# A two-helix minibinder against a DUF669 protein from Gemella

A tryptophan sits on the strands of this site, accompanied by a phenylalanine and a tyrosine and flanked by lysines. The target, a DUF669 domain-containing protein from Gemella, also offers helices and loops to the 65-residue binder. All structures and binding outcomes below come from a model, and none has been measured.

Target sequence: MAIDFSKYDREVDLEGLKEDTQKAIENGGEFEEVPPGTYEVAISELELTMSKSDKPMVKIWYTILSGDYENNKIFQYQLVDKGQKLAIIKPLLEKLSDGEIEVSFESFAQYANLIDEIKEFAEENSLEYSLEYGENKKGFKTYKILEVFEG

Starting binder: GDDDDDDDVSEVVEEDMLRWIRSQFRSFFSAIEEAGITDPEIIRALLSRLLPYIARQYYQFLSAV

The predicted pose of the binder on its target:
Amino acid sequence: MAIDFSKYDREVDLEGLKEDTQKAIENGGEFEEVPPGTYEVAISELELTMSKSDKPMVKIWYTILSGDYENNKIFQYQLVDKGQKLAIIKPLLEKLSDGEIEVSFESFAQYANLIDEIKEFAEENSLEYSLEYGENKKGFKTYKILEVFEG
Amino acid sequence: GDDDDDDDVSEVVEEDMLRWIRSQFRSFFSAIEEAGITDPEIIRALLSRLLPYIARQYYQFLSAV
Repeated sequence: MAIDFSKYDREVDLEGLKEDTQKAIENGGEFEEVPPGTYEVAISELELTMSKSDKPMVKIWYTILSGDYENNKIFQYQLVDKGQKLAIIKPLLEKLSDGEIEVSFESFAQYANLIDEIKEFAEENSLEYSLEYGENKKGFKTYKILEVFEG
Repeated sequence: GDDDDDDDVSEVVEEDMLRWIRSQFRSFFSAIEEAGITDPEIIRALLSRLLPYIARQYYQFLSAV
């Protein structure tokens, strides 16, 4: 089922809306990214997925819960196709369950189920996080869970 | 990482971005209908508040690559 939007077409200045939307997209350089800093966040997406070249990738979406950037998102897409990359994200994933779920890699199917278990745990316990969001000297974004709270 | 990995991740990010943008507009118009709002000027004013938020998320998506 889809909402019948045709009645809204008659009541909305569609050409003005389309123009405003396009201008906002084209002038996006006038809108600042969420700056480096420490944010209170919850997870809105967490899953193991695949890149276009069929490389396994952890996808994490954080939603900022308060402050000047409330409801803005922070995005993390981390390839985990190699052992070094798996090791790098392990402590972050363990923090997402407040250390209750140990993160191990036996197979990608098992790892996907484990990540789903972490998401379910975080949702069931209404977990919130203090996230340190930054940028390293090479220009790559950095993500570190500093604290875990029940909301 | 590898420059080829960055392009590979970038395509997924773009697909997620477009899907997310579509979902925001779908949710907005669903909320407008549910609230019974029919005045086009009110709807346009509400959309004008949504657009800066969407634009910032667009750049947040790009920063993930």

Each mutant is built on, and compared with, the current lead, initially the starting binder. Edited residues always belong to the binder, and the partners they touch to the target.

## Helix 2 and the target's aromatic strands

Tyr58→Glu/Tyr59→Phe alters neighbors in helix 2. Tyr58 has no steady partner, while Tyr59 rests on target Gly28 and hydrogen-bonds to the Gly29 backbone. The predicted effect is neutral, and the lead stays. Glu58 grazes Ile25, and Phe59 lies against Gly29 and Glu33, suggesting that the tyrosine's hydrogen bond is dispensable.

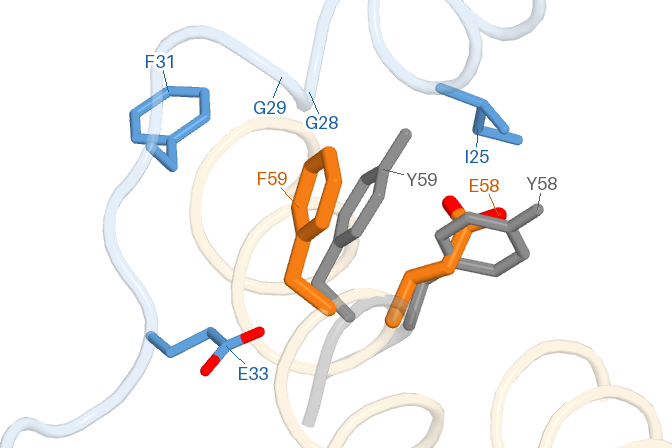
Tyr58→Glu/Tyr59→Phe near target Ile25, Gly28, Gly29 and Glu33, with old side chains gray, new ones orange and target residues blue. Throughout, dashed lines are the polar contacts of just the one model drawn; only those that persist from model to model count as bonds in the text.

In Glu11→Arg/Phe61→Leu/Ala64→Glu, the original residues touch target Lys52, Trp61 and Phe75, and Phe75 and Tyr77, respectively. This mutant is less likely to bind, by the model. Arg11 still meets Lys52, and Glu64 gains hydrogen bonds to Tyr133, Tyr143 and the Phe75 backbone, but Leu61 loses the tryptophan. Reduced aromatic packing may outweigh the polar gains.

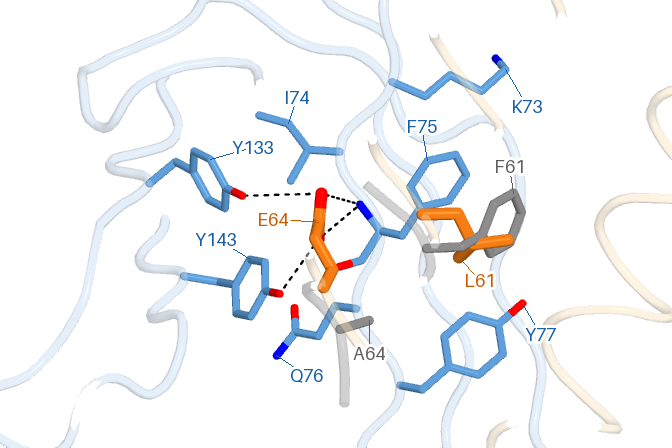
Phe61→Leu/Ala64→Glu beside target Phe75, Tyr77, Tyr133 and Tyr143.

Arg19→Asp/Ile43→Val/Gln60→Ile replaces an arginine without steady contacts, an isoleucine on target Val12, and a glutamine that lies against Glu33, Val34 and Phe75 while hydrogen-bonding to the backbones of Val34 and Lys73. The calculation strongly disfavors it and finds no reliable placement. Isoleucine's side chain cannot form those bonds, which is one plausible cause.

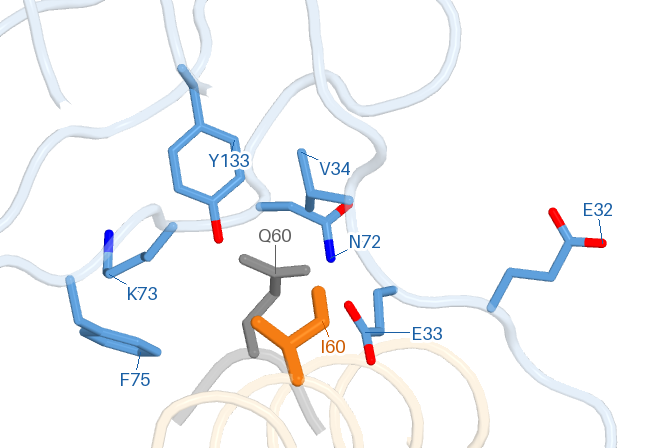
Gln60→Ile among target Glu33, Val34, Lys73 and Phe75.

Gln60 changes again in Arg26→Val/Arg56→His/Gln60→Tyr. Arg26 only brushes target Phe5, whereas Arg56 touches Tyr69 and bonds to the Glu32 backbone. The predicted effect is strongly negative. With no trustworthy pose, the cause is uncertain, although a tyrosine may be too bulky for the glutamine's place.

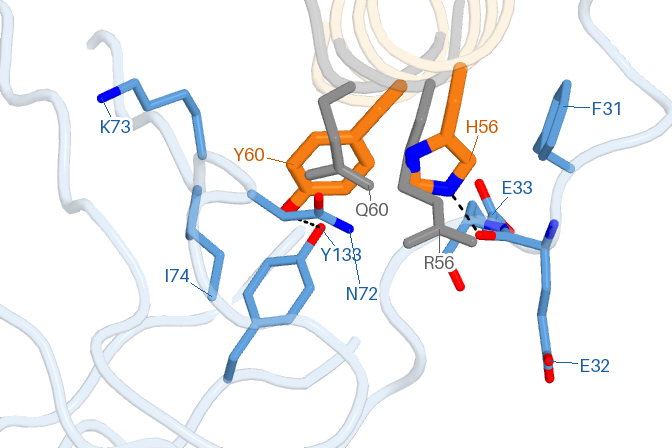
Arg56→His/Gln60→Tyr near target Glu32, Glu33 and Lys73.

Phe29→His/Gln57→Asn/Gln60→His swaps both glutamines and a ring that packs against target Phe5 and Tyr8. Gln57 hydrogen-bonds to Asn72 and the Lys73 backbone. The modelled interface deteriorates sharply. In a shifted pose, His29 has no steady partner, Asn57 keeps the Lys73 bond but not the Asn72 bond, and His60 merely grazes Glu33. Any of these losses could contribute.

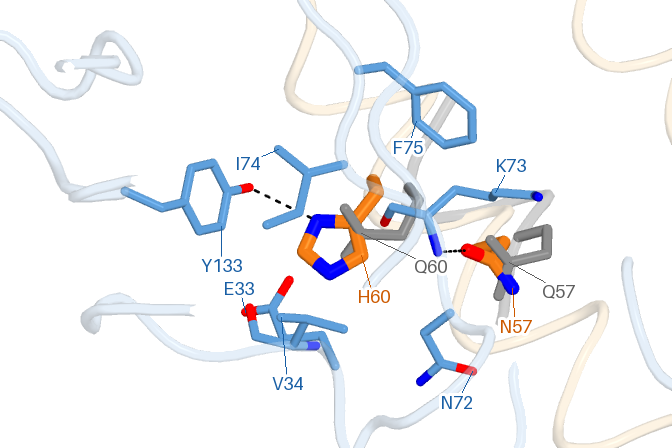
Gln57→Asn/Gln60→His beside target Glu33, Asn72, Lys73 and Phe75.

## Polar and aromatic contacts along both helices

Ser30→Arg/Arg44→Trp/Arg56→His combines the Arg56 edit with changes to a serine skimming target Ile3 and Phe5 and an arginine that forms salt bridges with Asp13 and Asp20. By the model, binding becomes far less likely. Arg30 and Trp44 find no steady partners, while His56 bonds to the Glu30 and Glu32 backbones. Other contacts with target Tyr8, Glu11 and Val12 vanish, so the new bulk may disturb packing on that flank.

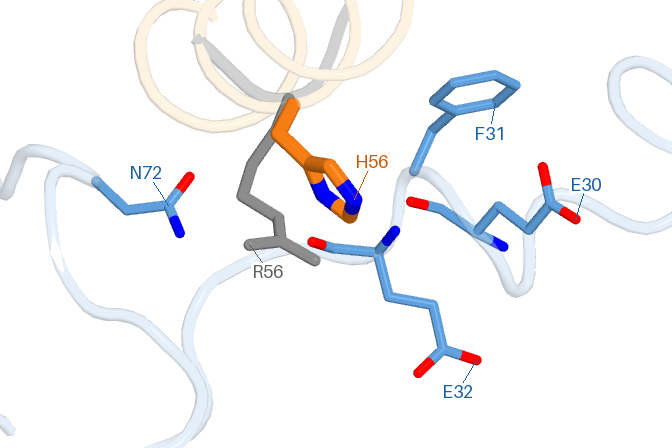
Arg56→His near target Glu30, Phe31 and Glu32, with the old binder laid onto the new pose.

Asp8→Glu/Glu33→Asp/Pro52→Ala touches separate patches. Asp8 hydrogen-bonds along the target's Ser51–Ser53 stretch, binder Glu33 engages Lys7 and Tyr8, and Pro52 rests on Phe31. The calculation has no real preference, so the lead is retained. The pose shifts: Glu8 meets Leu79, and Asp33 and Ala52 make only glancing contacts. Binder Glu11 picks up bonds to Ser53, perhaps compensating.

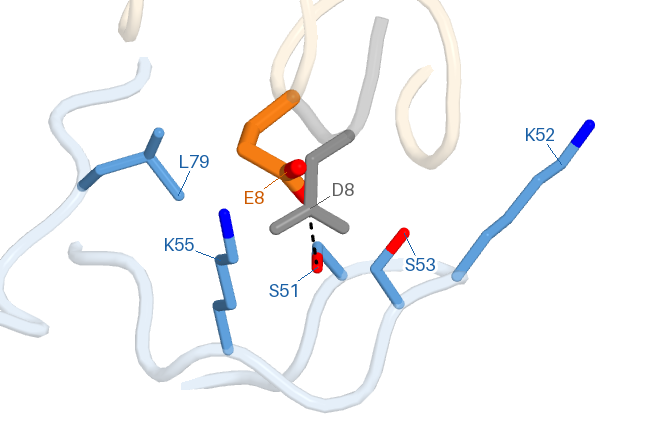
Asp8→Glu beside target Ser51, Lys52, Ser53 and Leu79.

In Phe29→Tyr/Ile32→Leu/Gln60→Arg, the first two original residues share target Tyr8, and the third is the backbone-binding glutamine. This mutant is heavily disfavored by the calculation, which cannot place it with confidence. The long, charged arginine seems a likelier culprit than the two conservative edits, though none is isolated.

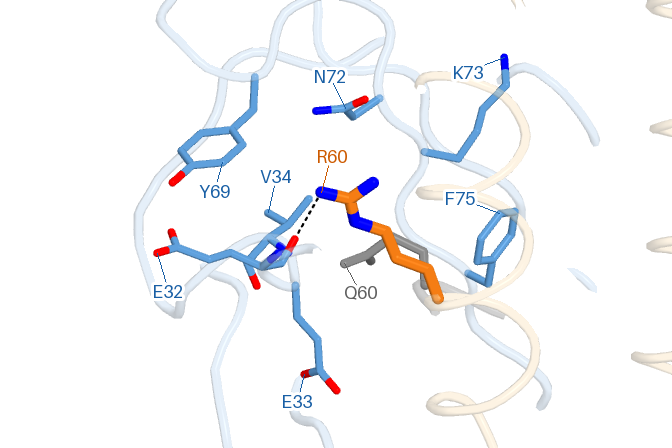
Gln60→Arg near target Glu33, Val34, Lys73 and Phe75.

Arg26→Asn/Thr38→Val/Phe61→Tyr changes the light contact with target Phe5, a loop threonine against Glu11, and the ring on Trp61 and Phe75. The predicted effect is large and negative, and no dependable pose emerges. The added hydroxyl may fit poorly among the aromatic rings, but the loop edit could also matter.

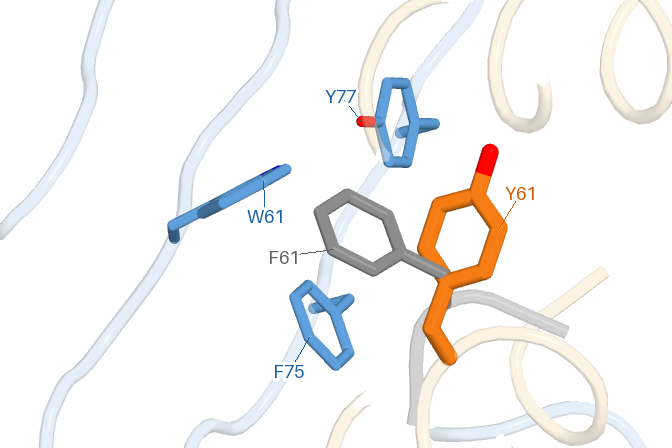
Phe61→Tyr beside target Trp61, Phe75 and Tyr77.

Phe25→Glu/Glu33→Pro alters helix 1, where Phe25 grazes target Thr21 and Glu33 contacts Lys7 and Tyr8. The modelled interface deteriorates. Glu25 has no steady partner, Pro33 meets Ile3, and binder Phe29 leaves Tyr8. Since Asp33 was tolerated without the original contacts, a proline-distorted helix or the loss of hydrophobic Phe25 is the likelier explanation.

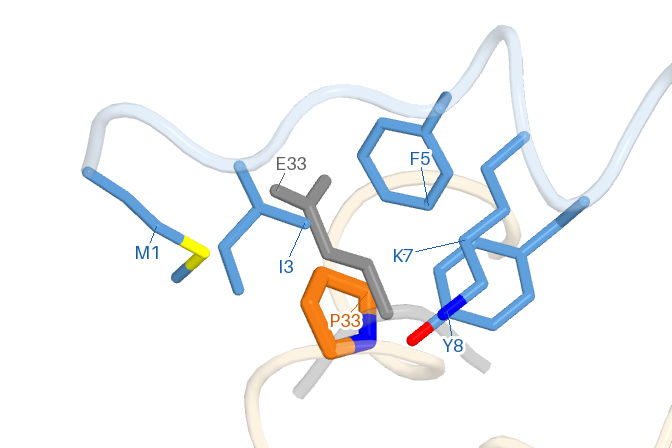
Glu33→Pro near target Ile3, Lys7 and Tyr8.

Gln57→Phe/Tyr58→Asp replaces the glutamine bonded to target Asn72 and Lys73, along with its unengaged neighbor. Binding is much less likely, by the model, which yields no credible complex. Position 58 has already accepted an acid, so suspicion falls on Phe57, whose ring cannot supply those hydrogen bonds.

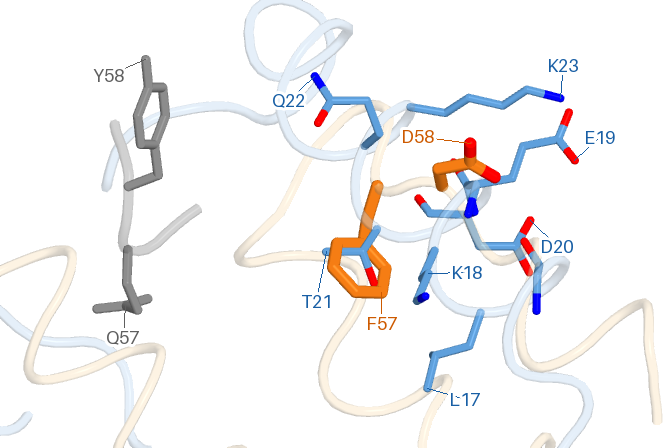
Gln57→Phe/Tyr58→Asp, laid onto the earlier design's pose, with target Leu17, Asp20 and Thr21 among the residues drawn.

## The two ends of the binder

Tyr59→Arg/Gln60→Asn changes the tyrosine on target Gly28 and Gly29 and shortens the glutamine that bridges the Val34 and Lys73 backbones. The predicted effect is positive, and this mutant becomes the current lead. The pose shifts, with Asn60 preserving both backbone bonds, Arg59 lying against target Glu33, and binder Ser63 bonding to that glutamate. A retained amide and a favorable charge pairing could both help.

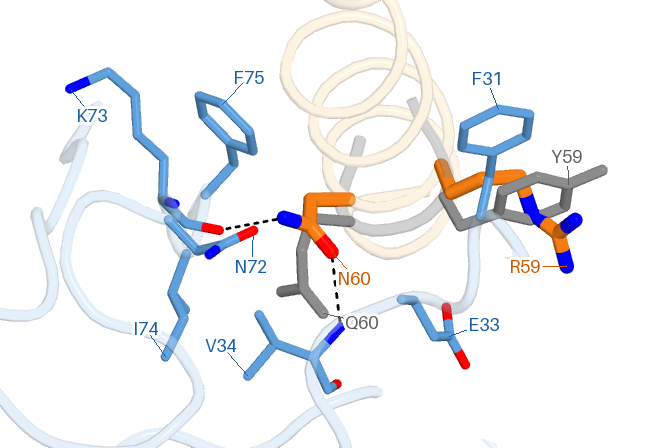
Tyr59→Arg/Gln60→Asn among target Glu33, Val34, Lys73 and Phe75.

Asp8→Glu/Val9→Ile/Ser63→Ala removes that new serine bond and lengthens two residues: Asp8, on the target's Ser51–Ser53 stretch, and Val9, on Met57, Tyr77 and Leu79. The modelled interface improves, and all three edits are carried forward. Glu8 bonds to Ser51 and Ser53 and reaches Lys55 and Leu79, Ile9 rests on Met57, and Ala63 makes only light contacts. Longer side chains may fill this edge better, although Glu8 appeared earlier in a neutral mutant.

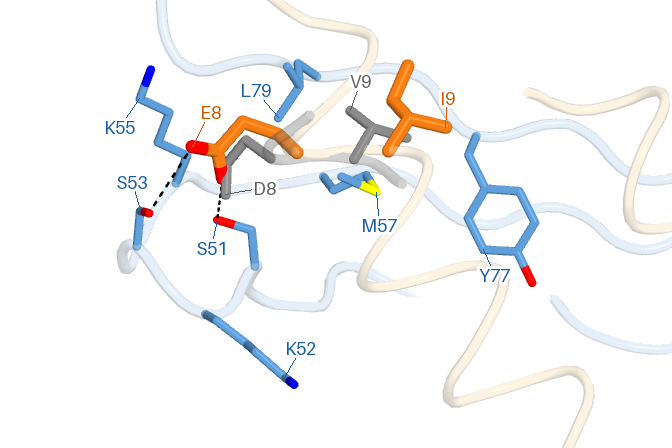
Asp8→Glu/Val9→Ile beside target Ser51, Ser53, Lys55, Met57 and Leu79.

Arg59→Glu/Asn60→Arg/Phe61→Leu replaces consecutive residues that engage target Glu33, the Val34 and Lys73 backbones, and Trp61 with Phe75. The calculation disfavors it by a wide margin and leaves the pose unresolved. Charge repulsion, a lost amide and a lost ring are all plausible contributors.

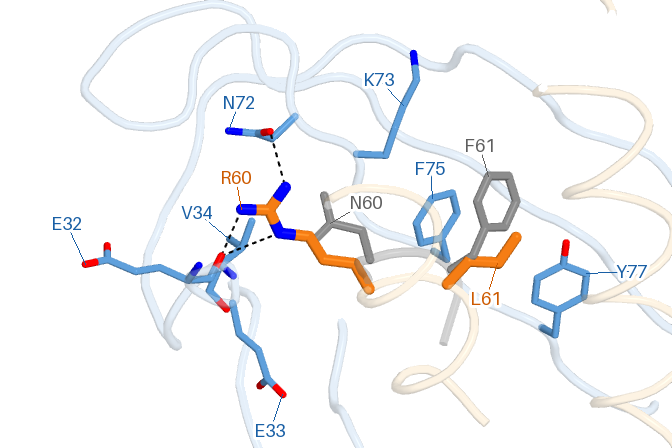
Asn60→Arg/Phe61→Leu near target Val34, Lys73, Phe75 and Tyr77.

## The target's helical flank and its neighbors

Arg26→Gln/Arg44→Ala removes one arginine now resting on target Phe5 and another paired with Asp13 and Asp20. The predicted effect is negligible, and the lead stands. Neither replacement has a steady partner. The salt bridges thus appear expendable, implying that their loss alone does not explain the earlier Trp44 mutant.

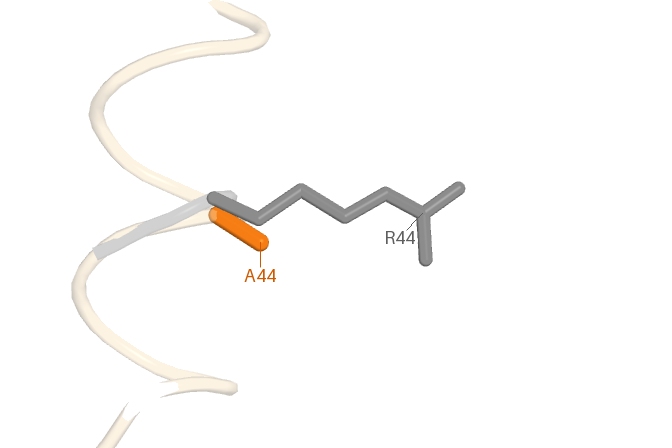
Arg44→Ala, with the old binder laid onto the new pose and no target residue close enough to draw.

In Phe29→Tyr/Pro52→Ile/Tyr58→Arg, the original ring touches target Phe5, Tyr8 and Val12, the proline skims Phe31, and Tyr58 lacks a steady partner. This mutant is more likely to bind, by the model, and becomes the current lead. Tyr29 keeps only Tyr8, Ile52 grazes Ala24 and Phe31, and Arg58 stays unengaged. The contacts do not explain the gain; removing a proline may steady helix 2.

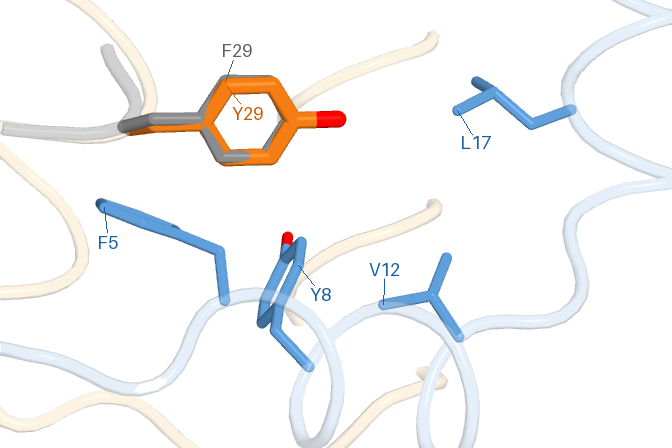
Phe29→Tyr near target Phe5, Tyr8, Val12 and Leu17.

Gln57→Asn/Phe61→Met changes the amide bonded to target Asn72 and Lys73 and the ring on Trp61 and Phe75. It is disfavored by the calculation. Both replacements keep those partners, yet binder Trp20 loses Lys73, Asn60 loses a bond to Asn72, and Ala64 leaves Tyr77. The original shapes may hold their neighbors in better register.

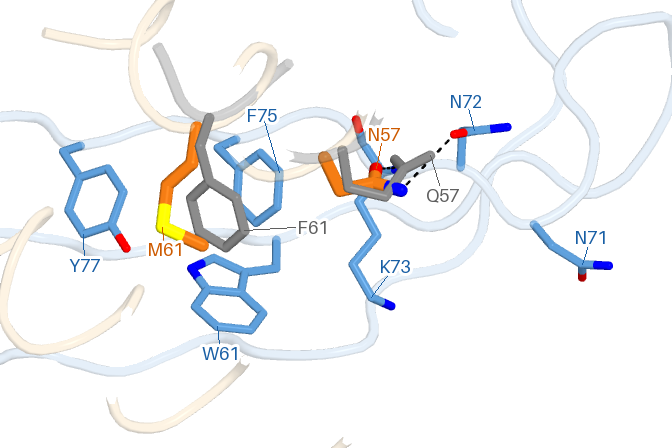
Gln57→Asn/Phe61→Met beside target Trp61, Asn72, Lys73 and Phe75.

Arg26→Glu/Ser30→Ala/Leu47→Arg alters two residues now without steady contacts and a leucine on target Leu17. The modelled interface neither improves nor deteriorates, so the edits are not kept. Glu26 meets Phe5, Ala30 stays free, and Arg47 only brushes Val12 and Asp20. The leucine contact seems inessential.

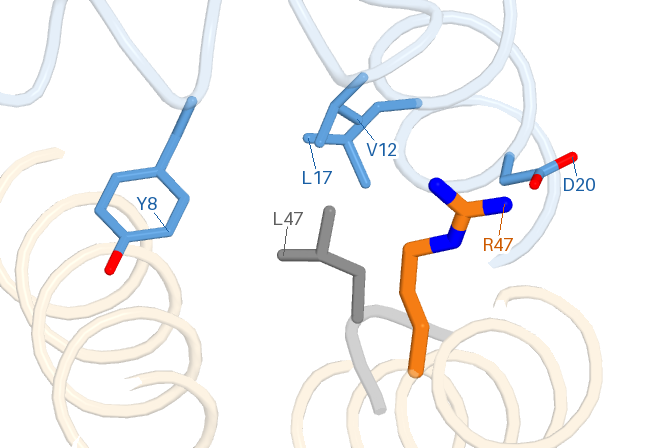
Leu47→Arg near target Val12, Leu17 and Asp20.

Glu11→Ser/Ser23→Glu/Arg26→Glu changes a glutamate grazing target Lys52 and two unengaged residues of helix 1. By the model, binding is about as likely as before, and the lead is unchanged. Ser11 touches Lys52, Glu23 finds no steady partner, and Glu26 lies against Ile3 and Phe5. These positions are probably peripheral.

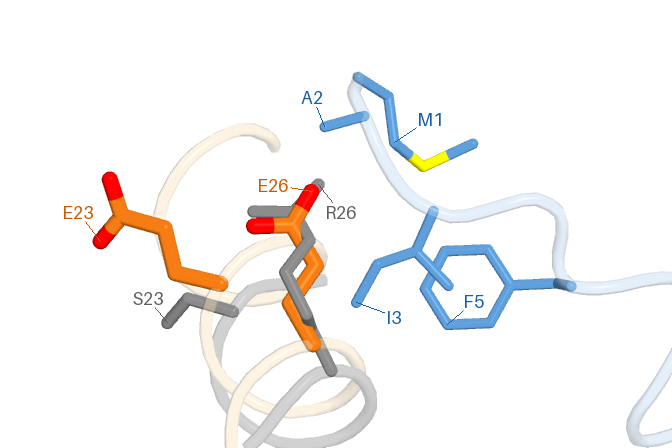
Ser23→Glu/Arg26→Glu near target Ile3 and Phe5.

## What the target wants from a binder

The best design overall carries Asp8→Glu/Val9→Ile/Phe29→Tyr/Pro52→Ile/Tyr58→Arg/Tyr59→Arg/Gln60→Asn/Ser63→Ala. The model finds it far more likely to bind than the starting binder and is confident of its interface.

Final binder: GDDDDDDEISEVVEEDMLRWIRSQFRSFYSAIEEAGITDPEIIRALLSRLLIYIARQRRNFLAAV

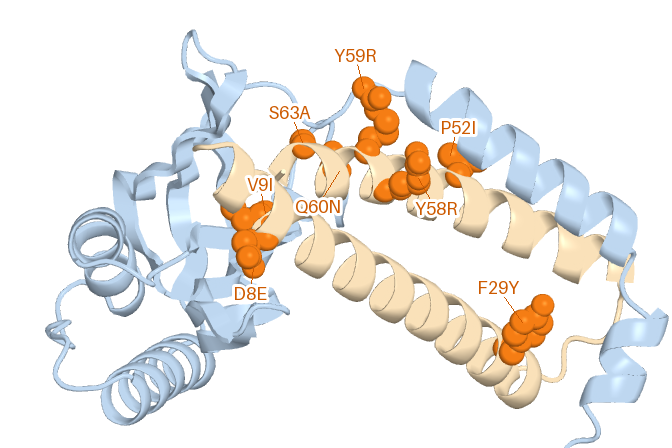
The final complex, with the target pale blue, the binder pale orange and side chains that differ from the start as orange spheres.

The predictions favor amides and an aromatic ring near the end of helix 2: Gln57 bonding to target Asn72 and the Lys73 backbone, Asn60 bridging the Val34 and Lys73 backbones, and Phe61 against Trp61 and Phe75. Arg59 is accepted beside the target's acidic stretch, finishing against Gly28 and Gly29.

On helix 1, the favored design places Glu8 at target Ser51 and Ser53, aliphatic Ile9 and Val12 on Met57, and Tyr29 on Tyr8. Binder Asp5, Glu15 and Asp16 pair with target Lys85, Lys52 and Lys59, and Trp20 packs on Trp61, although these four are never varied. Binder positions 11, 23, 26, 44 and 47 tolerate at least some change.

Because edits always come in groups, individual blame remains an inference. The calculations nevertheless argue against non-amide residues at binder position 60, replacing Gln57 or Phe61, histidine at 56, added bulk at 30 and 44 together, and proline at 33.